# Side-chain changes in a minibinder for dihydrofolate reductase

The target was dihydrofolate reductase.

Target sequence: MMLALITGYDDNRLIGNGIELPWKIADDLKNFRQITSGTTVIMGYTTFQSIGKPLPNRNNIVLYNGDLQIEGAYVCHSIPEAIEKAKEFKKDIFVMGGASIYRQFLPLVDKLYISHIHGKFIGDIYFPEYDTNEWIEEHRKKFPEFDFVIYKRKHPLHK

Starting binder sequence: MKLTKKEEKEAIKEFLEEFYEKYEKLKKKGDEDAEDDAFDEVLDEMDLSEELKVKLLFLGLMTGPLKFYEEYKKEQ

Folding the sequences together gives this model.
């Protein structure tokens, strides 16, 4: 059972423009679906709002600090609660944003699944800074508009 | 190439019919991921604009490819 981040960012680590992605790339959406289908996804409430509903064929966990029920999703109020709930499904776990959620999970994840979007786009939401020397490239696949890369930690976390 | 609303609707209909045909074929071959594989294969095979591909992928992601097809069939 693996805990990972999945994200896409441009040359300046841009991940968003408000609640929207700055780019529209079909191969990136296809890649995301193929990787996360049949798994568990964890997202912040803002990311959930931008999607509009739970993603089919996945266990959906939404982090939110209020009394809310979402049909088709599990609402959790803290990161430890979300991880504990995710572990019940015994599937790989993908954290899919937003920026605050990425920042909080970054010290906890085993792998980074990153679409390195070619170019510089306009927006205002960025992936958190992190020490790239802590991460080793495990897999890379090239697409016209991005390179998809899986990174693992140099020194596995104590679990 | 920009499509009218009518042309877009017809392209989506054609895509979904091709998707379902491919899906049944892959399912018969024992493809455990036939739903997604068929969607992706038809998306790659049809001559669609990038804009329409993104729209189809987003709708398929939100609804699920088979459910998307089923909703289309109810409207026919």
């Amino acid at each position: 059972m693996m805990l990972a981040l999945i994200t896409g960012y441009d040359d300046n680590r841009l991940i968003g423009n408000g609640i929207e992605l700055p780019w529209k790339i079909a191969d990136d959406l296809k890649n995301f679906r193929q990787i996360t289908s049949g798994t568990t996804v964890i997202m912040g409430y803002t990311t959930f709002q931008s999607i509009g509903k739970p993603l089919p064929n996945r266990n959906n966990i939404v982090l939110y600090n209020g009394d809310l029920q979402i049909e088709g999703a599990y609402v959790c109020h803290s990161i430890p609660e979300a991880i504990e709930k995710a572990k019940e499904f015994k599937k790989d776990i993908f954290v899919m944003g937003g920026a605050s959620i990425y920042r909080q999970f970054l010290p906890l994840v085993d792998k980074l699944y990153i679409s390195h979007i070619h170019g510089k786009f306009i927006g205002d939401i960025y992936f958190p800074e992190y020490d790239t020397n802590e991460w080793i490239e495990e897999h890379r696949k090239k697409f016209p508009e991005f390179d998809f890369v899986i990174y693992k930690r140099k020194h596995p976390l104590h679990k | 190439m920009k499509l009218t609303k009518k042309e877009e609707k017809e392209a989506i209909k054609e895509f979904l019919e091709e998707f379902y045909e491919k899906y049944e074929k892959l399912k018969k071959k024992g493809d455990e991921d036939a739903e997604d594989d068929a969607f992706d294969e038809v998306l790659d095979e049809m001559d669609l604009s990038e804009e329409l591909k993104v729209k189809l992928l987003f709708l398929g992601l939100m609804t699920g490819p088979l459910k998307f097809y089923e909703e289309y069939k109810k409207e026919q």

All structures and effects on binding described here were predicted by a model, and none was measured.

## The binder's second and third helices

The first candidate combined D36→Q and L43→A in binder helix 2 with L57→K in helix 3. The template, meaning the best design so far, was still the starting sequence, which had no reliable placement on the target and thus no assignable contacts. With these changes, the binder likely ranked below the template. It too remained unplaced, leaving no structural explanation, and was set aside.

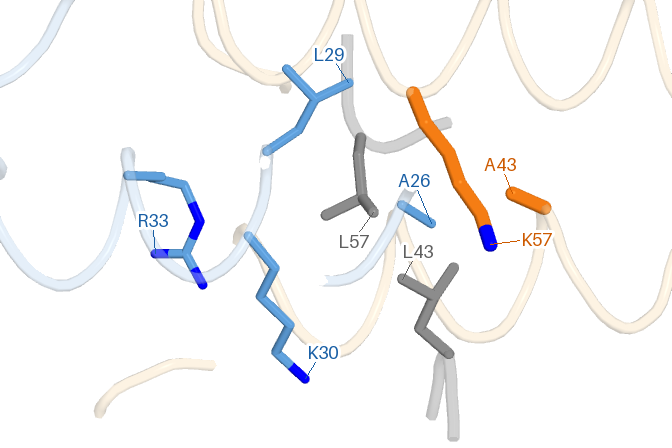
Binder changes L57→K and L43→A with target A26, L29, K30 and R33; old side chains are gray, new ones orange and target residues blue. These views use one predicted model apiece and draw its polar contacts as dashes; the discussion ignores those that don't recur across predictions.

The second candidate carried D36→Q alone, replacing an acid of unknown contacts with a neutral amide. Benchmarked against the template, it ranked about equally for predicted binding and was not adopted. Its position was still uncertain, but the result suggested that the previous loss involved one or both leucines.

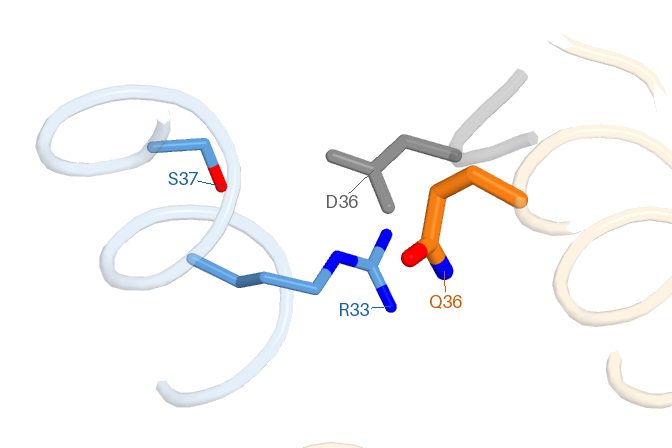
Binder change D36→Q with target R33 and S37.

Next came E35→H, at a neighboring helix 2 residue whose partners were likewise unknown. Predicted binding held roughly level, and the template stayed. Removing this negative charge did not help the binder settle on a site.

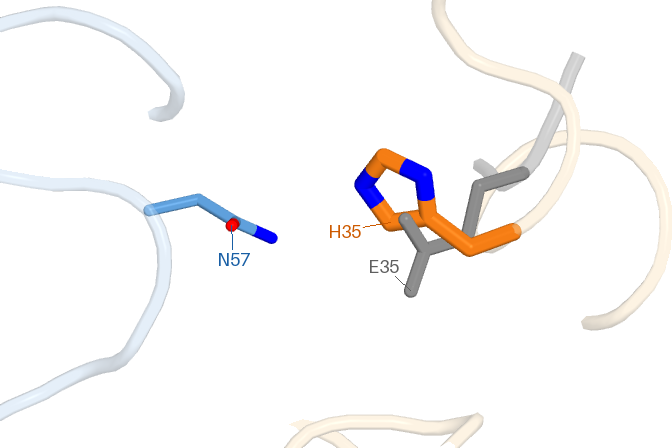
Binder change E35→H with target N57.

The fourth candidate paired D40→Q with L57→V in the same unplaced template. Predicted affinity worsened, and both changes were dropped. No dependable contacts emerged. Both candidates that replaced L57 had now fallen behind, although neither changed it alone.

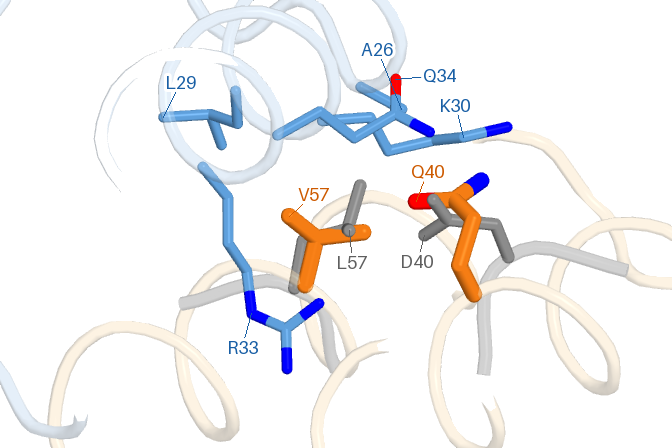
Binder changes L57→V and D40→Q with target A26, L29, K30, R33 and Q34.

The change M62→V put a short, branched side chain in place of a long, flexible one in helix 3, again with no known partners. With it, the binder likely ranked far above the template, which it replaced. The complex now had a credible arrangement, with V62 grazing target I51, K53, P54, L55 and P56. Such light contact hardly explained so large a gain; valine may instead have relieved crowding and let the helix lie against the target.

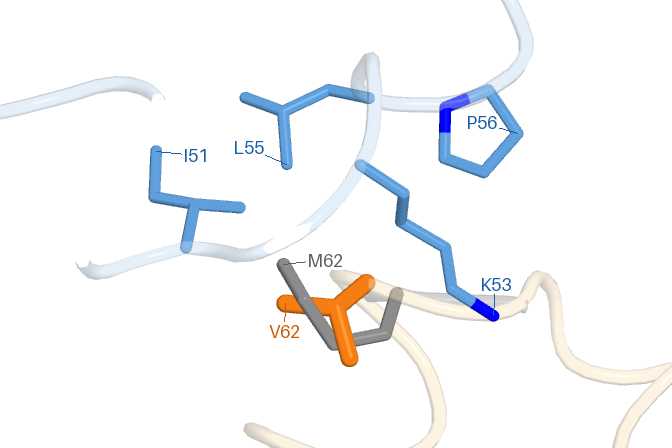
Binder change M62→V with target I51, K53, L55 and P56.

## Helix 3 and its flanking residues

The sixth candidate joined K53→M to L61→I. Binder K53 had brushed target A26, while L61 had rested on target F32, R33 and L55. Against the template, this variant ranked lower for predicted binding and was discarded. M53 sat more firmly on A26, I61 exchanged L55 for L29, and binder F39 reached target R33. The added packing evidently brought no net benefit, but the loss could not be assigned to either change.

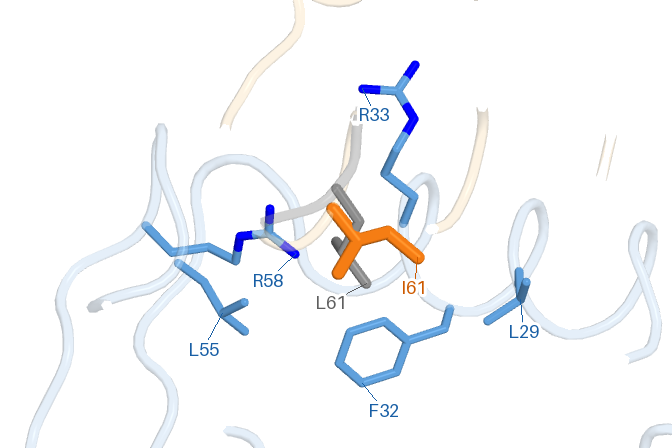
Binder change L61→I with target L29, F32, R33, L55 and R58.

The next change, L59→K, concerned a helix 3 leucine with no lasting contact to the target. Predicted binding improved, and this candidate became the template. The lysine made no lasting contact either, so any benefit was presumably indirect. A charged side chain may have suited an exposed position better, or complemented the binder's many acids.

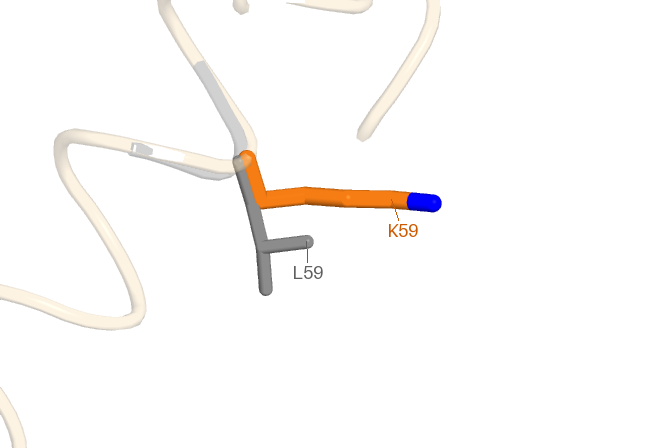
Binder change L59→K, with no target residue near enough to be drawn.

L61→F was then combined with T63→D. Binder L61 had lain against target F32, R33 and L55, and T63 had skimmed target K53 and P56. Modelled affinity worsened, and the template was retained. F61 added L29 and R58 to the leucine's partners, D63 formed a salt bridge with target K53, and binder F58 settled on L29. However, binder D40 lost its hydrogen bond to target Q34, and binder V54 left L29. The bulky ring or the new charge may have shifted the binder at the expense of its existing fit.

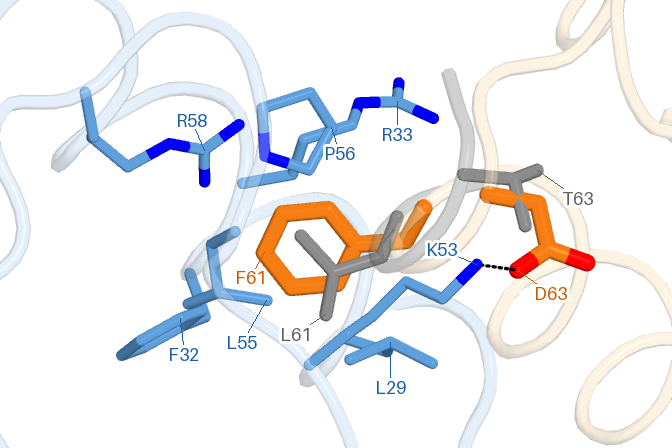
Binder changes L61→F and T63→D with target L29, F32, R33, K53, L55, P56 and R58.

The ninth candidate coupled D33→N with L61→I. Binder D33, in a loop, had no persistent partner, while L61 still met target F32, R33 and L55. With this pair, the binder likely ranked above the template, and both changes were carried forward. N33 remained free of the target, I61 rested on L29 and R33, and the bond from binder D40 to target Q34 disappeared. These contacts did not explain the gain. Since isoleucine had now appeared in both a loss and a gain, its own contribution remained uncertain.

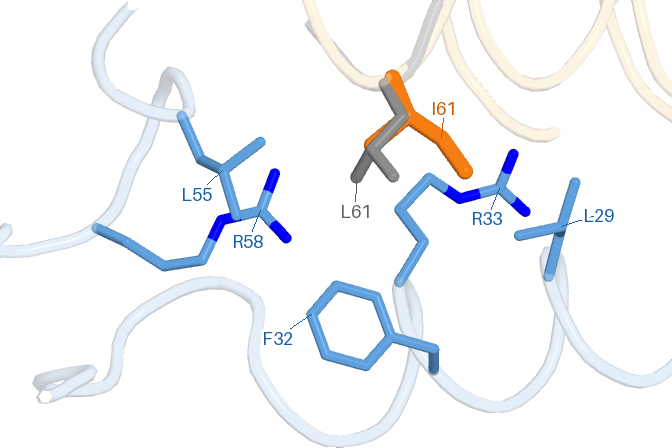
Binder change L61→I with target L29, F32, R33, L55 and R58.

## The binder face opposite target residues 24 to 33

The tenth candidate introduced E51→Q and L57→F. Binder E51 had leaned on target K24, and L57 had nestled among target A26, L29 and K30. Compared with the template, the variant ranked far lower for predicted binding and was rejected. The binder no longer had a reliable placement. A rigid aromatic ring may have been too large for the space the leucine occupied, although removing an acid beside K24 could also have contributed.

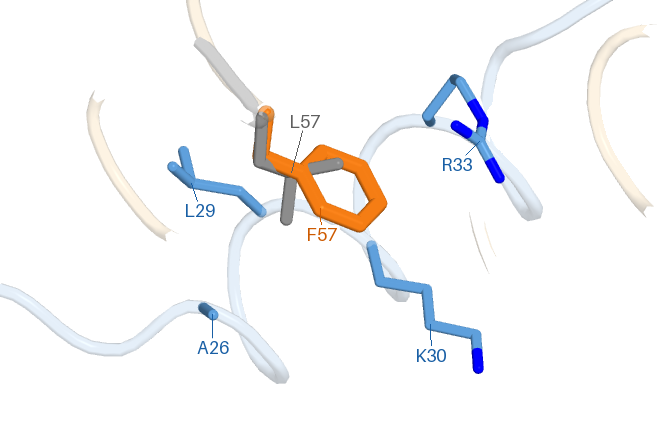
Binder change L57→F with target A26, L29, K30 and R33.

E51→I was next tested with the reversion I61→L, altering the binder residues that touched target K24 and target L29 and R33, respectively. Computed binding worsened, so the template stood. I51 lost hold of K24, whereas L61 recovered F32 and L55 in place of L29, and binder D40 bonded to target Q34 again. Losing the acid near the lysine was one plausible cause, and losing the contact with L29 was another.

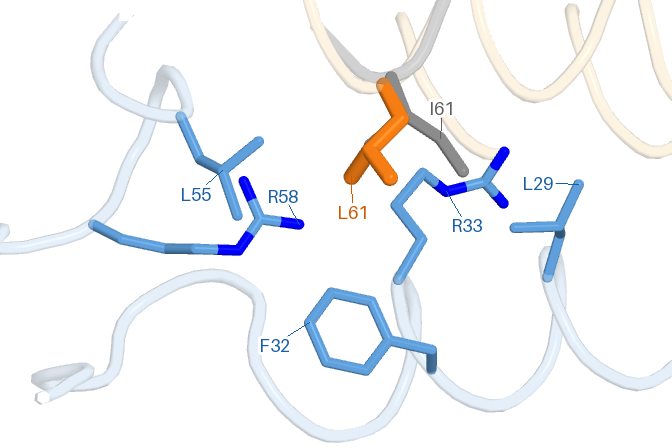
Binder change I61→L with target L29, F32, R33, L55 and R58.

The twelfth candidate comprised E51→D, at the same neighbor of target K24, and P65→Q, at a helix 4 proline with no regular target contact. Predicted affinity improved, and the pair entered the template. D51 stayed against K24 and Q65 lightly touched target R33, while binder V62 drew away from target K53. Aspartate preserved the negative charge near the lysine, and glutamine may have steadied the helix by restoring a backbone NH group. Their effects were not separated.

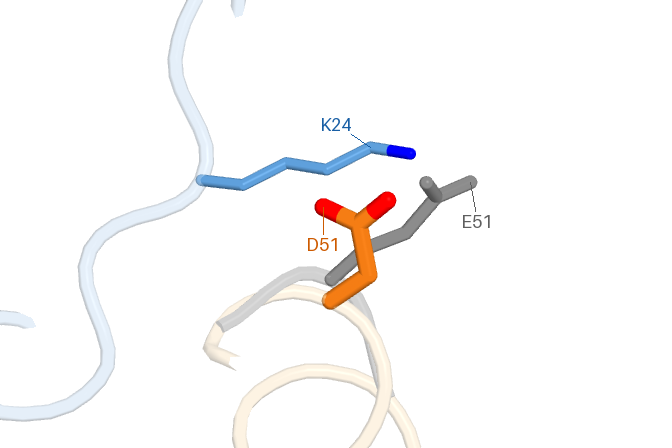
Binder change E51→D with target K24.

## Helix 2 and the surrounding positions

K13→A and D36→N followed. Binder K13, in helix 1, had not engaged the target, whereas D36 had pressed against target R33 and formed a salt bridge with it. With these changes, the binder likely ranked alongside the template, which was left as it was. N36 stayed against R33 and hydrogen-bonded to it and to target S37. Binder N33 and D40 gained bonds to target Q34, and binder L43 met target K30. The new contacts may simply have offset the lost salt bridge.

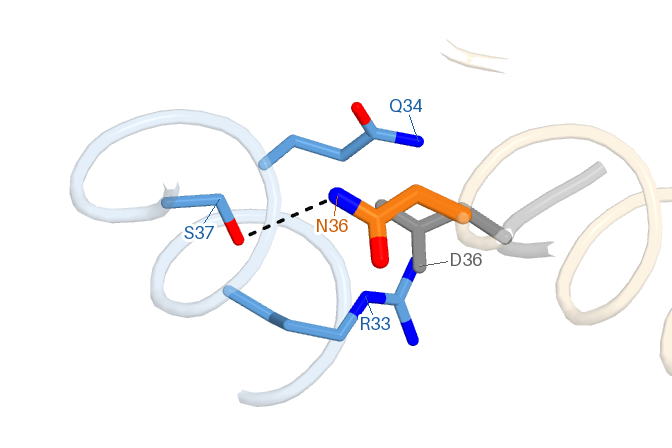
Binder change D36→N with target R33, Q34 and S37.

The fourteenth candidate repeated K13→A and D36→N and added F58→I, at a helix 3 residue that had only grazed target L29 and I51. Benchmarked against the template, it ranked higher for predicted binding, and all three changes were kept. I58 sat squarely on L29, N36 again bonded to target R33 and S37, and binder N33, D37 and D40 bonded to target Q34. Because the other two changes had been neutral together, F58→I accounted for the difference in this background. The smaller aliphatic side chain probably fitted L29 better and may have let helix 2 settle against Q34.

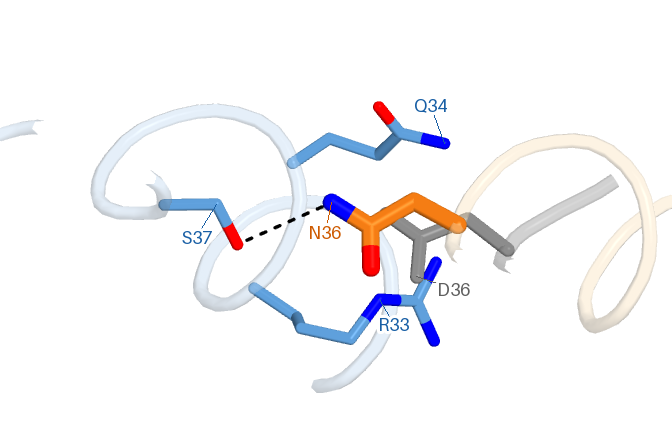
Binder change D36→N with target R33, Q34 and S37.

The next candidate brought together E14→K, L56→I and Q65→N. Of these binder residues, only Q65 had reached the target, lightly touching R33. Predicted binding worsened, and the changes were abandoned. N65 kept that light contact and the other two still made none, yet binder N36, D37 and L43 lost their links to target S37, Q34 and K30, respectively. The effect seemed indirect, perhaps because isoleucine and asparagine favor helices less than the residues they replaced.

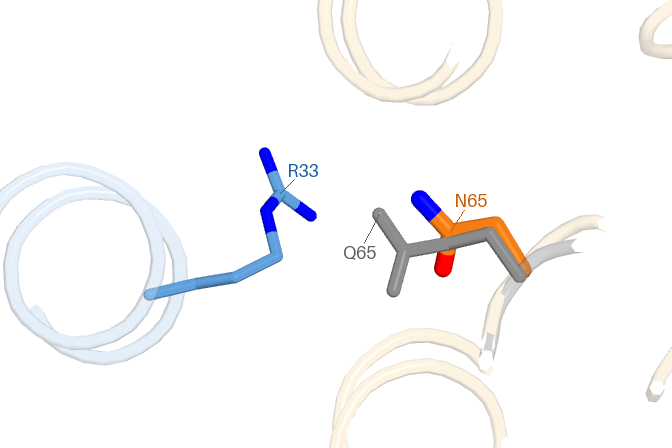
Binder change Q65→N with target R33.

Within helix 2, E35→K was combined with L43→V. Binder E35 had been in marginal contact with target N57, and L43 had rested on target K30. Expected affinity fell sharply, and the template was unchanged. K35 hydrogen-bonded to N57 and V43 still met K30, but binder D37 lost its bond to target Q34. These shifts seemed too modest to explain the decline. A positive charge may have been unwelcome near the target's basic residues, or valine may have weakened the helix.

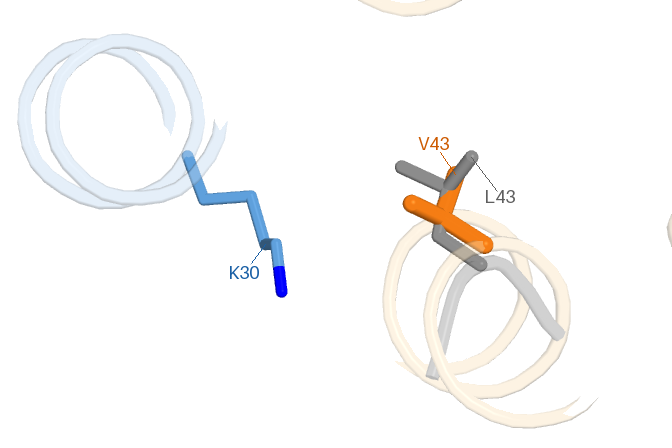
Binder change L43→V with target K30.

## The interface as a whole

The best design was the fourteenth candidate, carrying K13→A, D33→N, D36→N, E51→D, F58→I, L59→K, L61→I, M62→V and P65→Q. It ranked far above the starting design for predicted binding, and its interface was modelled with confidence.

Final binder sequence: MKLTKKEEKEAIAEFLEEFYEKYEKLKKKGDENAENDAFDEVLDEMDLSEDLKVKLLIKGIVTGQLKFYEEYKKEQ

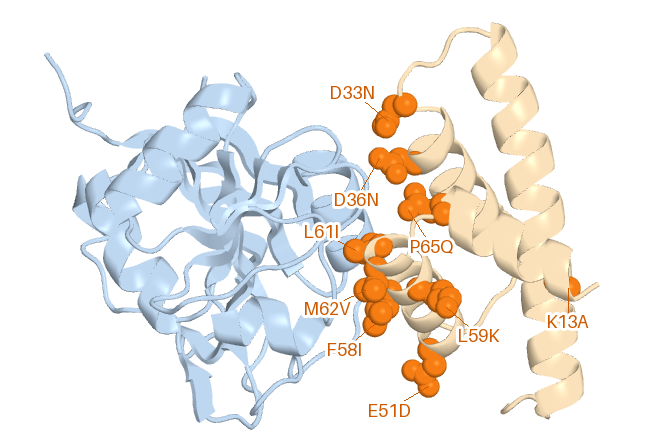
The final complex, with the target pale blue, the binder pale orange and side chains that differ from the start as orange spheres.

The predictions favored an aliphatic face on binder helix 3, with V54, L57, I58 and I61 gathered around target L29, V54 and L57 also covering A26, and the compact V62 against target K53. The clearest support was for valine over methionine at 62, isoleucine over phenylalanine at 58 and, away from the target, lysine over leucine at 59.

Along binder helix 2 and the adjoining loop, the predictions favored acids and amides. Binder D40 and D44 formed salt bridges with target R33 and K30, respectively, while L43 lay against K30. Binder N33, D37 and D40 hydrogen-bonded to target Q34, and N36 to target R33 and S37. In helix 3, binder E50 bonded to the backbone of target A26, though it lay near the like charge of target E145.

The predictions weighed against phenylalanine at binder position 61, replacing L43 or L57, lysine at 35 and removing the acid at 51, although each was tested only alongside other changes. Overall, they favored moderately sized aliphatic side chains bordered by acids and amides, and gave no consistent reward for added bulk or extra contacts.